The target is the UPF0102 protein EXR58_03970 from a Chloroflexota bacterium: MDRRRGLGAWGEDLAEKHLRAAGYTILERNVRSRYGEIDIVARDHGCIVFVEVRTRQSRAFTPEESVTTTKRRRVAALGARYMAERGLADAEWRGDMIAVEQDVHGALIRLEHYVSAIEEPSE

The starting design is a minibinder of 71 residues: MLTEEEKRRILRNARRLERNARDQRELSLEDRRRRRGAPEEELEADERRDERLRRLVLEAAERLRARVRAQ

Here is the predicted structure of the unmutated complex.
Amino acid sequence: MDRRRGLGAWGEDLAEKHLRAAGYTILERNVRSRYGEIDIVARDHGCIVFVEVRTRQSRAFTPEESVTTTKRRRVAALGARYMAERGLADAEWRGDMIAVEQDVHGALIRLEHYVSAIEEPSE
Amino acid sequence: MLTEEEKRRILRNARRLERNARDQRELSLEDRRRRRGAPEEELEADERRDERLRRLVLEAAERLRARVRAQ
């Protein structure tokens, strides 16, 4: 086994736990493509939720409150493909972000769930 | 039987899929630029796969539109 569990996997485990506690159903994790990866796919009632998990240690300065246009388009495109491939095109869907912050000792400082943080451009 | 609200939702979903198919093409073009210098066969294979996936999304959008038209 050459894979080591790291900060990202820890953050994704915590995000999944948060989502389950909030009543979401977890459908898949780590859905990959050439464009990137969707960290968690969940369901909130009839809505499919594509979740980006960002994990950092607290000494880093990061503008996590803002999601770039490129990131939004990538998540939306991967999400649309996911919906089409699984026959879910009739369902609502959205993109969320979960920010997980760890201290230097590996303890959780904060987990914040930003609903609809990854919005598509409207027409 | 579809309600008017359901028809509006389905058409909104179809438009979302169509927009994202366009965005997928833009992402593919950006990826190709980043990989300038890669073997042409690899770039062409990736483009064919991206086109198949884009068509899958567009076909899903068309199925949604056809459902509304059948009402």
């Amino acid at each position: 086994m050459d894979r080591r569990r790291g900060l990202g996997a820890w953050g994704e485990d915590l995000a999944e736990k948060h989502l389950r506690a909030a009543g979401y159903t977890i459908l898949e994790r780590n859905v990959r493509s050439r464009y990137g990866e969707i960290d968690i796919v969940a369901r909130d009632h009839g809505c499919i939720v594509f979740v980006e998990v960002r994990t950092r240690q607290s000494r880093a300065f990061t503008p996590e409150e803002s999601v770039t246009t490129t990131k939004r388009r990538r998540v939306a495109a991967l999400g649309a493909r996911y919906m089409a491939e699984r026959g879910l095109a009739d369902a609502e869907w959205r993109g969320d972000m979960i920010a997980v912050e760890q201290d230097v000792h590996g303890a959780l400082i904060r987990l914040e769930h930003y609903v609809s943080a990854i919005e598509e451009p409207s027409e | 039987m579809l309600t008017e609200e359901e028809k509006r939702r389905i058409l909104r979903n179809a438009r979302r899929l169509e927009r994202n198919a366009r965005d997928q093409r833009e992402l593919s073009l950006e990826d190709r630029r980043r990989r300038r210098g890669a073997p042409e066969e690899e770039l062409e294979a990736d483009e064919r796969r991206d086109e198949r996936l884009r068509r899958l999304v567009l076909e899903a959008a068309e199925r949604l539109r056809a459902r509304v038209r059948a009402q």

The site centres on a helical stretch of the target where Ala76, Ala77, Ala80 and Ala84 form a nonpolar surface beside Trp93. On one flank lie the target's Tyr35 and its basic Arg34, Arg73, Arg74 and Arg81; on the other, its acidic Asp90, Glu92 and Glu120. The binder lays two helices across this surface.

All the complexes described here are computed models, and the binding outcomes drawn from them are predictions, not measurements. Each round makes a replacement in the reference, meaning the best design so far, and is judged against it.

The first round makes N20L in the binder's first helix, where Asn20 rests on the target's Ala76, Ala77 and Ala80 and hydrogen-bonds to Glu120. The modelled interface deteriorates sharply. Leucine meets the target's Ala76, Ala80 and Trp93 but gives up Ala77 and the hydrogen bond. Despite its nonpolar neighbours, the position seems to suit a compact polar group.

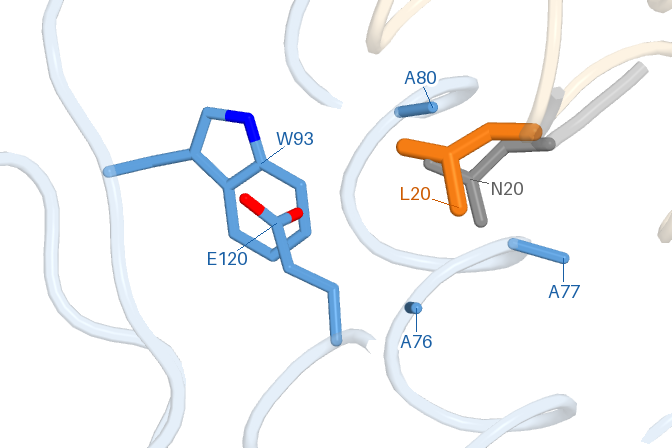
N20L beside target Ala76, Ala77, Ala80, Trp93 and Glu120, with the old side chain gray, the new one orange and target residues blue. Throughout, dashed lines are the polar contacts of just the one model drawn; only those that persist from model to model count as bonds in the text.

In the second helix, L56W replaces a leucine that lies against the target's Glu85. This is expected to hurt badly. The variant cannot be placed on the target with confidence, so there are no reliable contacts to interpret, though the indole may simply be too bulky.

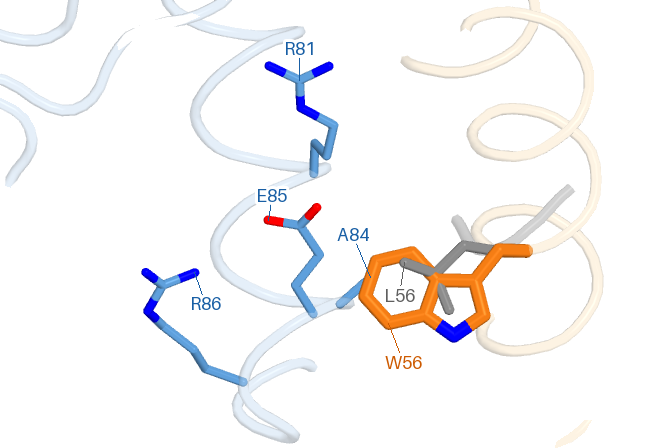
L56W laid onto the earlier design's pose, with target Arg81, Ala84, Glu85 and Arg86.

D50N turns another second-helix residue, an aspartate salt-bridged to the target's Arg34, into its amide. The modelled interface deteriorates. Asparagine only grazes the target's Tyr35 and Arg81, and the binder's Asp31 switches its salt bridge from target Arg34 to Arg74. Since the side chain hardly changes in size, the missing charge is the likely cause.

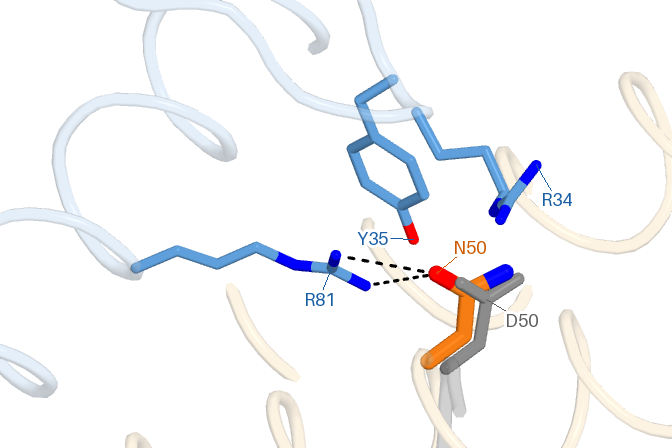
D50N among the target's Arg34, Tyr35 and Arg81.

The binder's Asp31 pairs with the same target Arg34 from the first helix, and the next round tries D31W. The replacement is expected to hurt. Tryptophan lies against the target's Arg34 and Tyr35, but the salt bridge is gone, and farther off the binder's Leu17 leaves target Ala80 and Trp93. Aromatic contact apparently does not repay these losses.

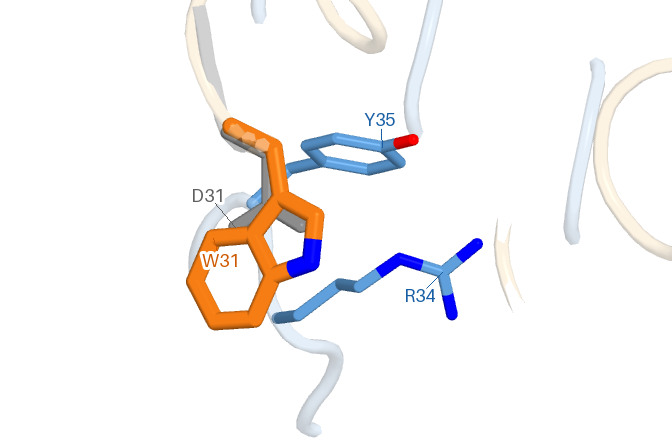
D31W with target Arg34 and Tyr35, the old binder laid onto the new pose.

L56Y returns to the binder leucine beside target Glu85, and the modelled interface deteriorates. Tyrosine settles on the target's Ala84 and Gly87 instead, while the binder's Arg16 trades target Glu120 for Glu119. Taken with the tryptophan result, this suggests that a large ring at position 56 disturbs the seating of the helices.

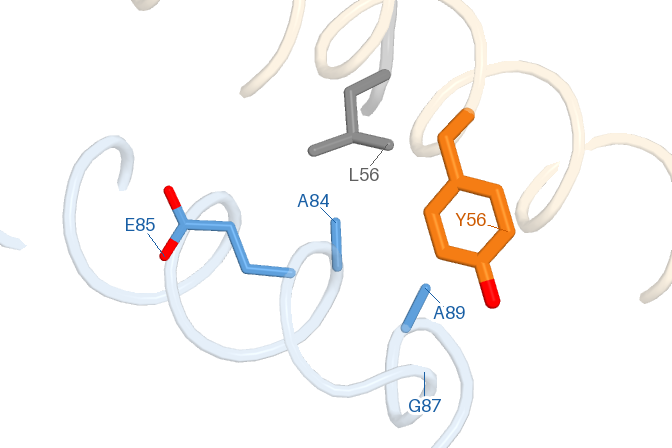
L56Y near target Ala84, Glu85, Gly87 and Ala89.

N20D puts an acid in place of the binder amide that sits over the target's alanines and bonds to its Glu120. The change is expected to hurt. Aspartate keeps target Ala76 and Ala80 but, like leucine, loses Ala77 and the hydrogen bond; the binder's Arg19 also loses its bridge to Glu120. A carboxylate cannot donate a hydrogen bond and would repel a glutamate, which may explain why the neutral amide fares better.

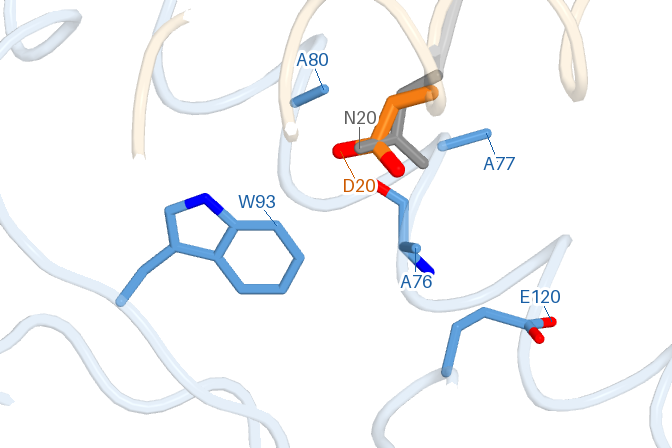
N20D with the target's Ala76, Ala77, Ala80, Trp93 and Glu120.

Q24A shortens a first-helix glutamine that only brushes the target's Tyr35, Ala77 and Arg81. Here the modelled interface deteriorates. Alanine retains just a faint contact with Ala77, and the binder's Leu17 comes away from target Trp93. A methyl group probably offers too little reach or polarity to engage the nearby tyrosine and arginine.

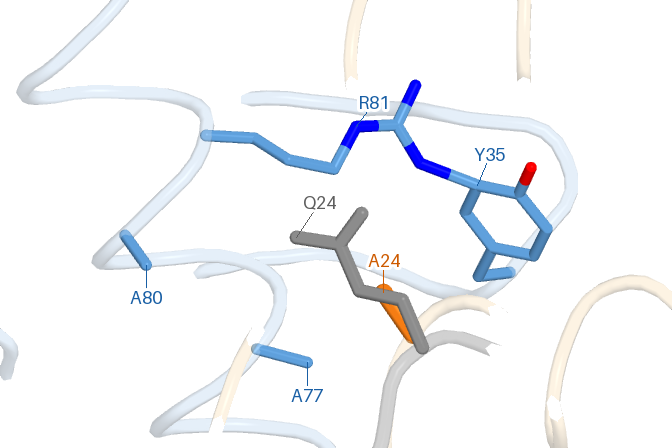
Q24A facing target Tyr35, Ala77, Ala80 and Arg81.

R16I concerns a first-helix arginine that lies along the target's Trp93, hydrogen-bonds to its backbone and forms a salt bridge with Glu120. It is expected to hurt severely. No dependable bound arrangement emerges for the variant. A plausible reading is that short, branched isoleucine can stand in for neither the long stem on the tryptophan nor the charged, hydrogen-bonding tip.

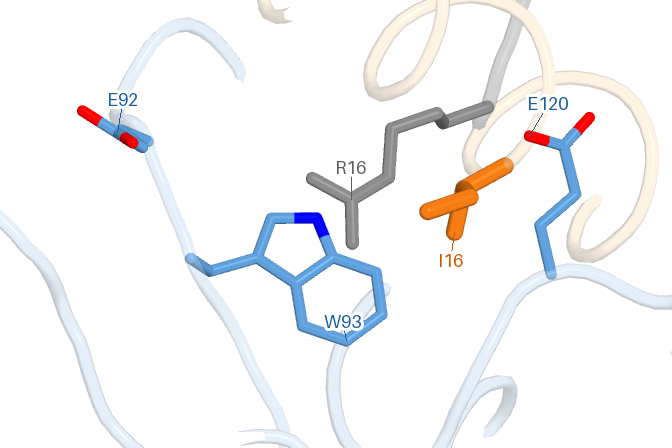
R16I and the target's Glu92, Trp93 and Glu120.

Toward the end of the second helix, L64I exchanges a leucine touching the target's Ala89 and Asp90 for its isomer. The modelled interface deteriorates. Isoleucine scarcely reaches Asp90, and the binder's Arg9 loses its hold on that residue's backbone and on target Glu92. With hydrophobicity nearly constant, shape is the likely issue, since isoleucine branches closer to the main chain.

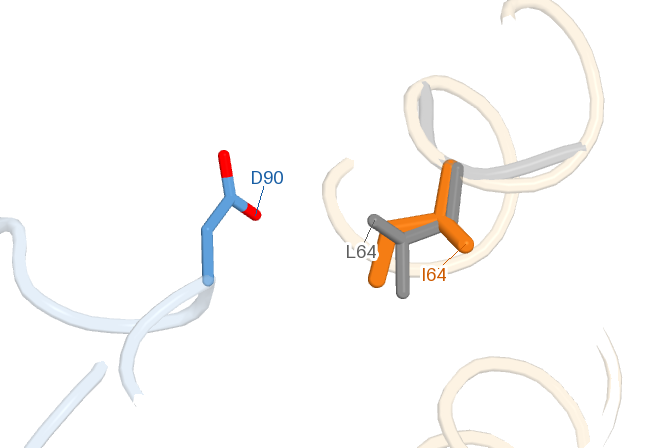
L64I beside target Asp90, with the old binder laid onto the new pose.

V57S places a hydroxyl where a second-helix valine nestles against the target's Ala80, Arg81 and Ala84. This replacement is expected to hurt. Serine makes only glancing contact with the alanines, and the binder's Leu17 loses target Ala80 and Trp93. The two binder residues appear to form a shared hydrophobic patch that a small polar side chain leaves underfilled.

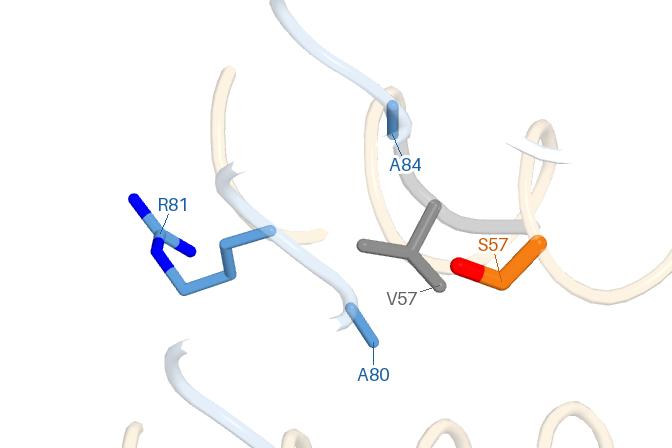
V57S over target Ala80, Arg81 and Ala84.

With E26V, valine takes the place of a first-helix glutamate salt-bridged to the target's Arg73. The modelled interface deteriorates. Valine finds no lasting partner on the target, and the binder's Arg9 and Leu17 lose contacts too. The cause could be the missing bridge, the loss of polarity or valine's modest helix propensity; this round cannot separate them.

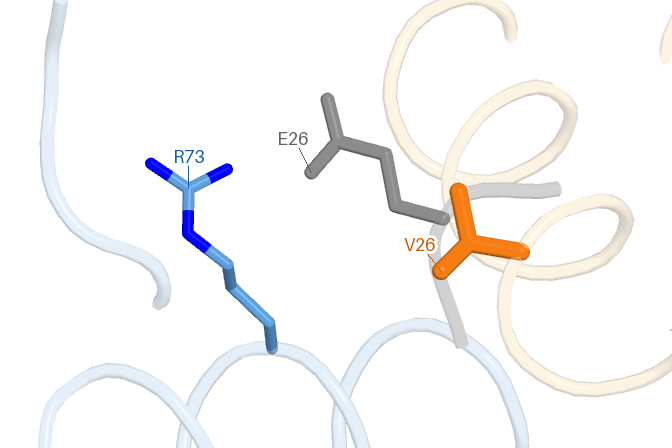
E26V opposite the target's Arg73.

The reference is still the starting design when Q24D revisits the glutamine that skims target Tyr35, Ala77 and Arg81. The modelled interface improves greatly, and the variant becomes the reference. Aspartate rests against Tyr35, hydrogen-bonds to it and forms a salt bridge with Arg81. Nearby, the binder's Leu27 gains contact with target Arg73, although its Arg9 and Arg16 lose their bonds to the target backbone. The gain probably comes from turning a loosely engaged position into an anchor whose charge complements the basic flank.

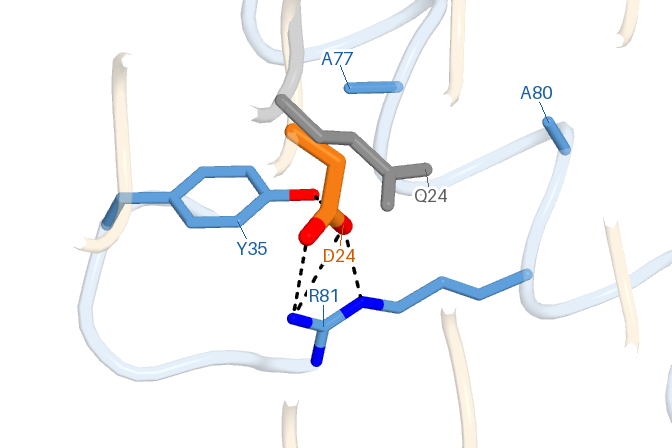
Q24D facing target Tyr35, Ala77, Ala80 and Arg81.

With Asp24 carried forward, I10F enlarges a residue early in the first helix that hardly reaches the target's Asp90. The replacement is expected to help, and it joins the reference. Phenylalanine lies against Asp90. The binder's Arg9 loses its salt bridge to that residue but recovers the backbone hydrogen bond and its contact with target Glu92, while binder Asn13 bonds to the backbone of target Ala89. The longer side chain may close a gap and steady the helix against this loop.

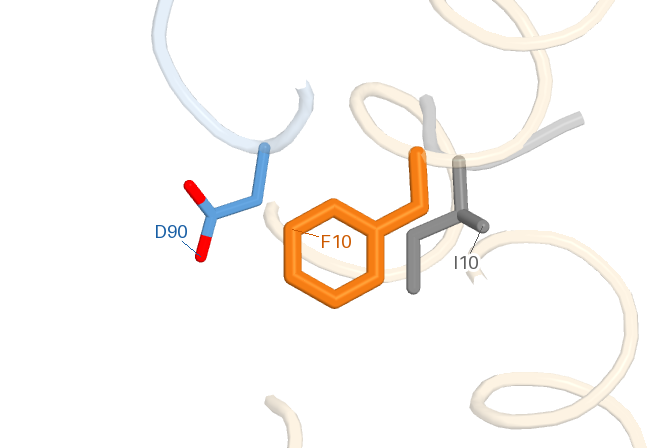
I10F next to the target's Asp90.

D24Y substitutes tyrosine for the binder aspartate that links target Tyr35 and Arg81. The modelled interface deteriorates. The ring touches both residues and hydrogen-bonds to Arg81, but the salt bridge and the bond to Tyr35 disappear. The binder's Asp50 also loses a bridge to Arg81, and its Val57 leaves target Ala80 and Ala84. Alongside glutamine and alanine, this result points to a preference for a short, negatively charged group.

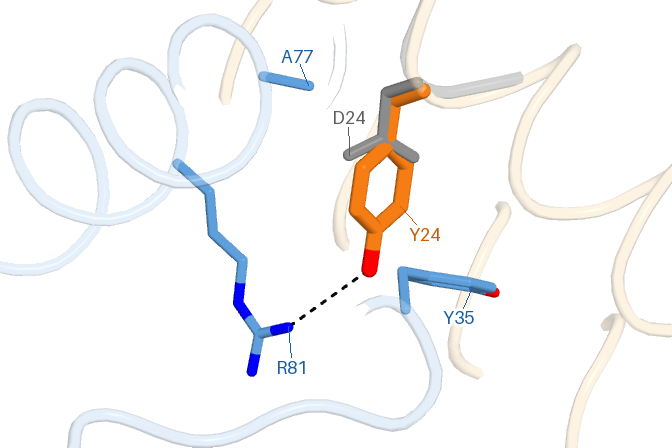
D24Y with target Tyr35, Ala77 and Arg81.

E26Q converts the binder glutamate paired with target Arg73 into an amide. The modelled interface is essentially unchanged, and the reference keeps glutamate. Glutamine, like valine, has no persistent target contact, so the bridge looks dispensable, at least now that the binder's Glu30 also pairs with Arg73. Valine's cost may therefore have come from its branching or nonpolar character, though it was tried in a different reference.

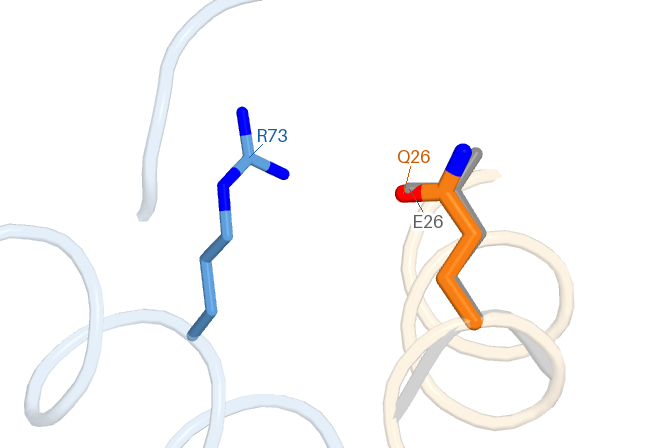
E26Q opposite target Arg73.

L53E introduces an acid where a second-helix leucine lies against the target's Arg81 and Glu85. It is expected neither to help nor to hurt appreciably, and leucine stays. Glutamate keeps contact with Arg81 but brings its charge close to that of Glu85, and the binder's Glu30 loses its bridge to target Arg73. Attraction and repulsion may roughly cancel at this mixed surface.

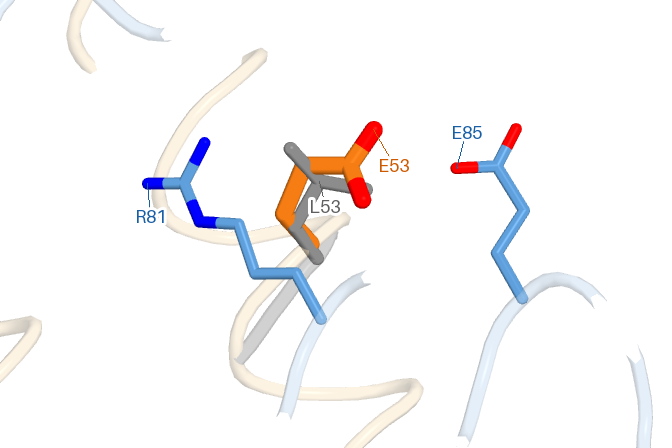
L53E beside the target's Arg81 and Glu85.

The best design overall carries Q24D and I10F, and its confidently modelled interface is greatly improved over the start: MLTEEEKRRFLRNARRLERNARDDRELSLEDRRRRRGAPEEELEADERRDERLRRLVLEAAERLRARVRAQ

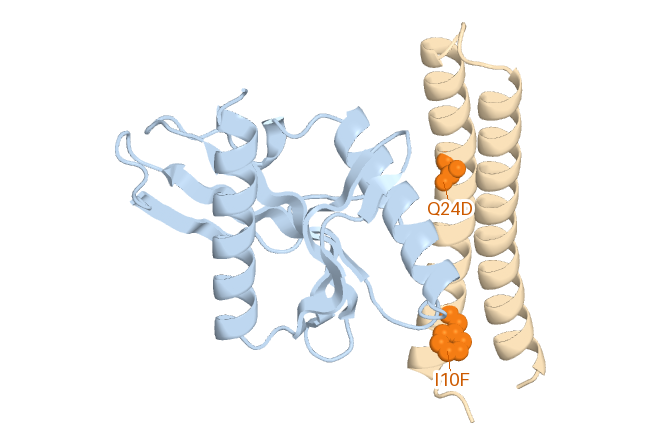
The whole final complex, with the target pale blue, the binder pale orange and the side chains of binder Phe10 and Asp24 as orange spheres.

The predictions favor a binder that matches each region of this site in turn. Over the target's alanines and Trp93, they favor close nonpolar packing from the binder's Leu17 and Val57, with a small neutral amide at position 20. On the acidic flank, they favor arginine at binder position 16, reaching target Trp93 and Glu120. The loop around target Asp90 is best covered by the binder's Phe10 and Leu64, accompanied by polar contacts from its Arg9, Arg12, Asn13 and Arg67, none of which was varied.

On the basic flank, the predictions favor well-placed aspartates: above all the binder's Asp24, which engages target Tyr35 and Arg81, and then its Asp31 and Asp50, which pair with target Arg34. There is more latitude at binder position 26, which accepts glutamine, and at 53, which accepts glutamate. The binder changes to avoid are large rings at 24, 31 and 56, loss of charge at 16 or 50, leucine or aspartate at 20, very small side chains at 24 and 57, and branching next to the main chain at 26 and 64.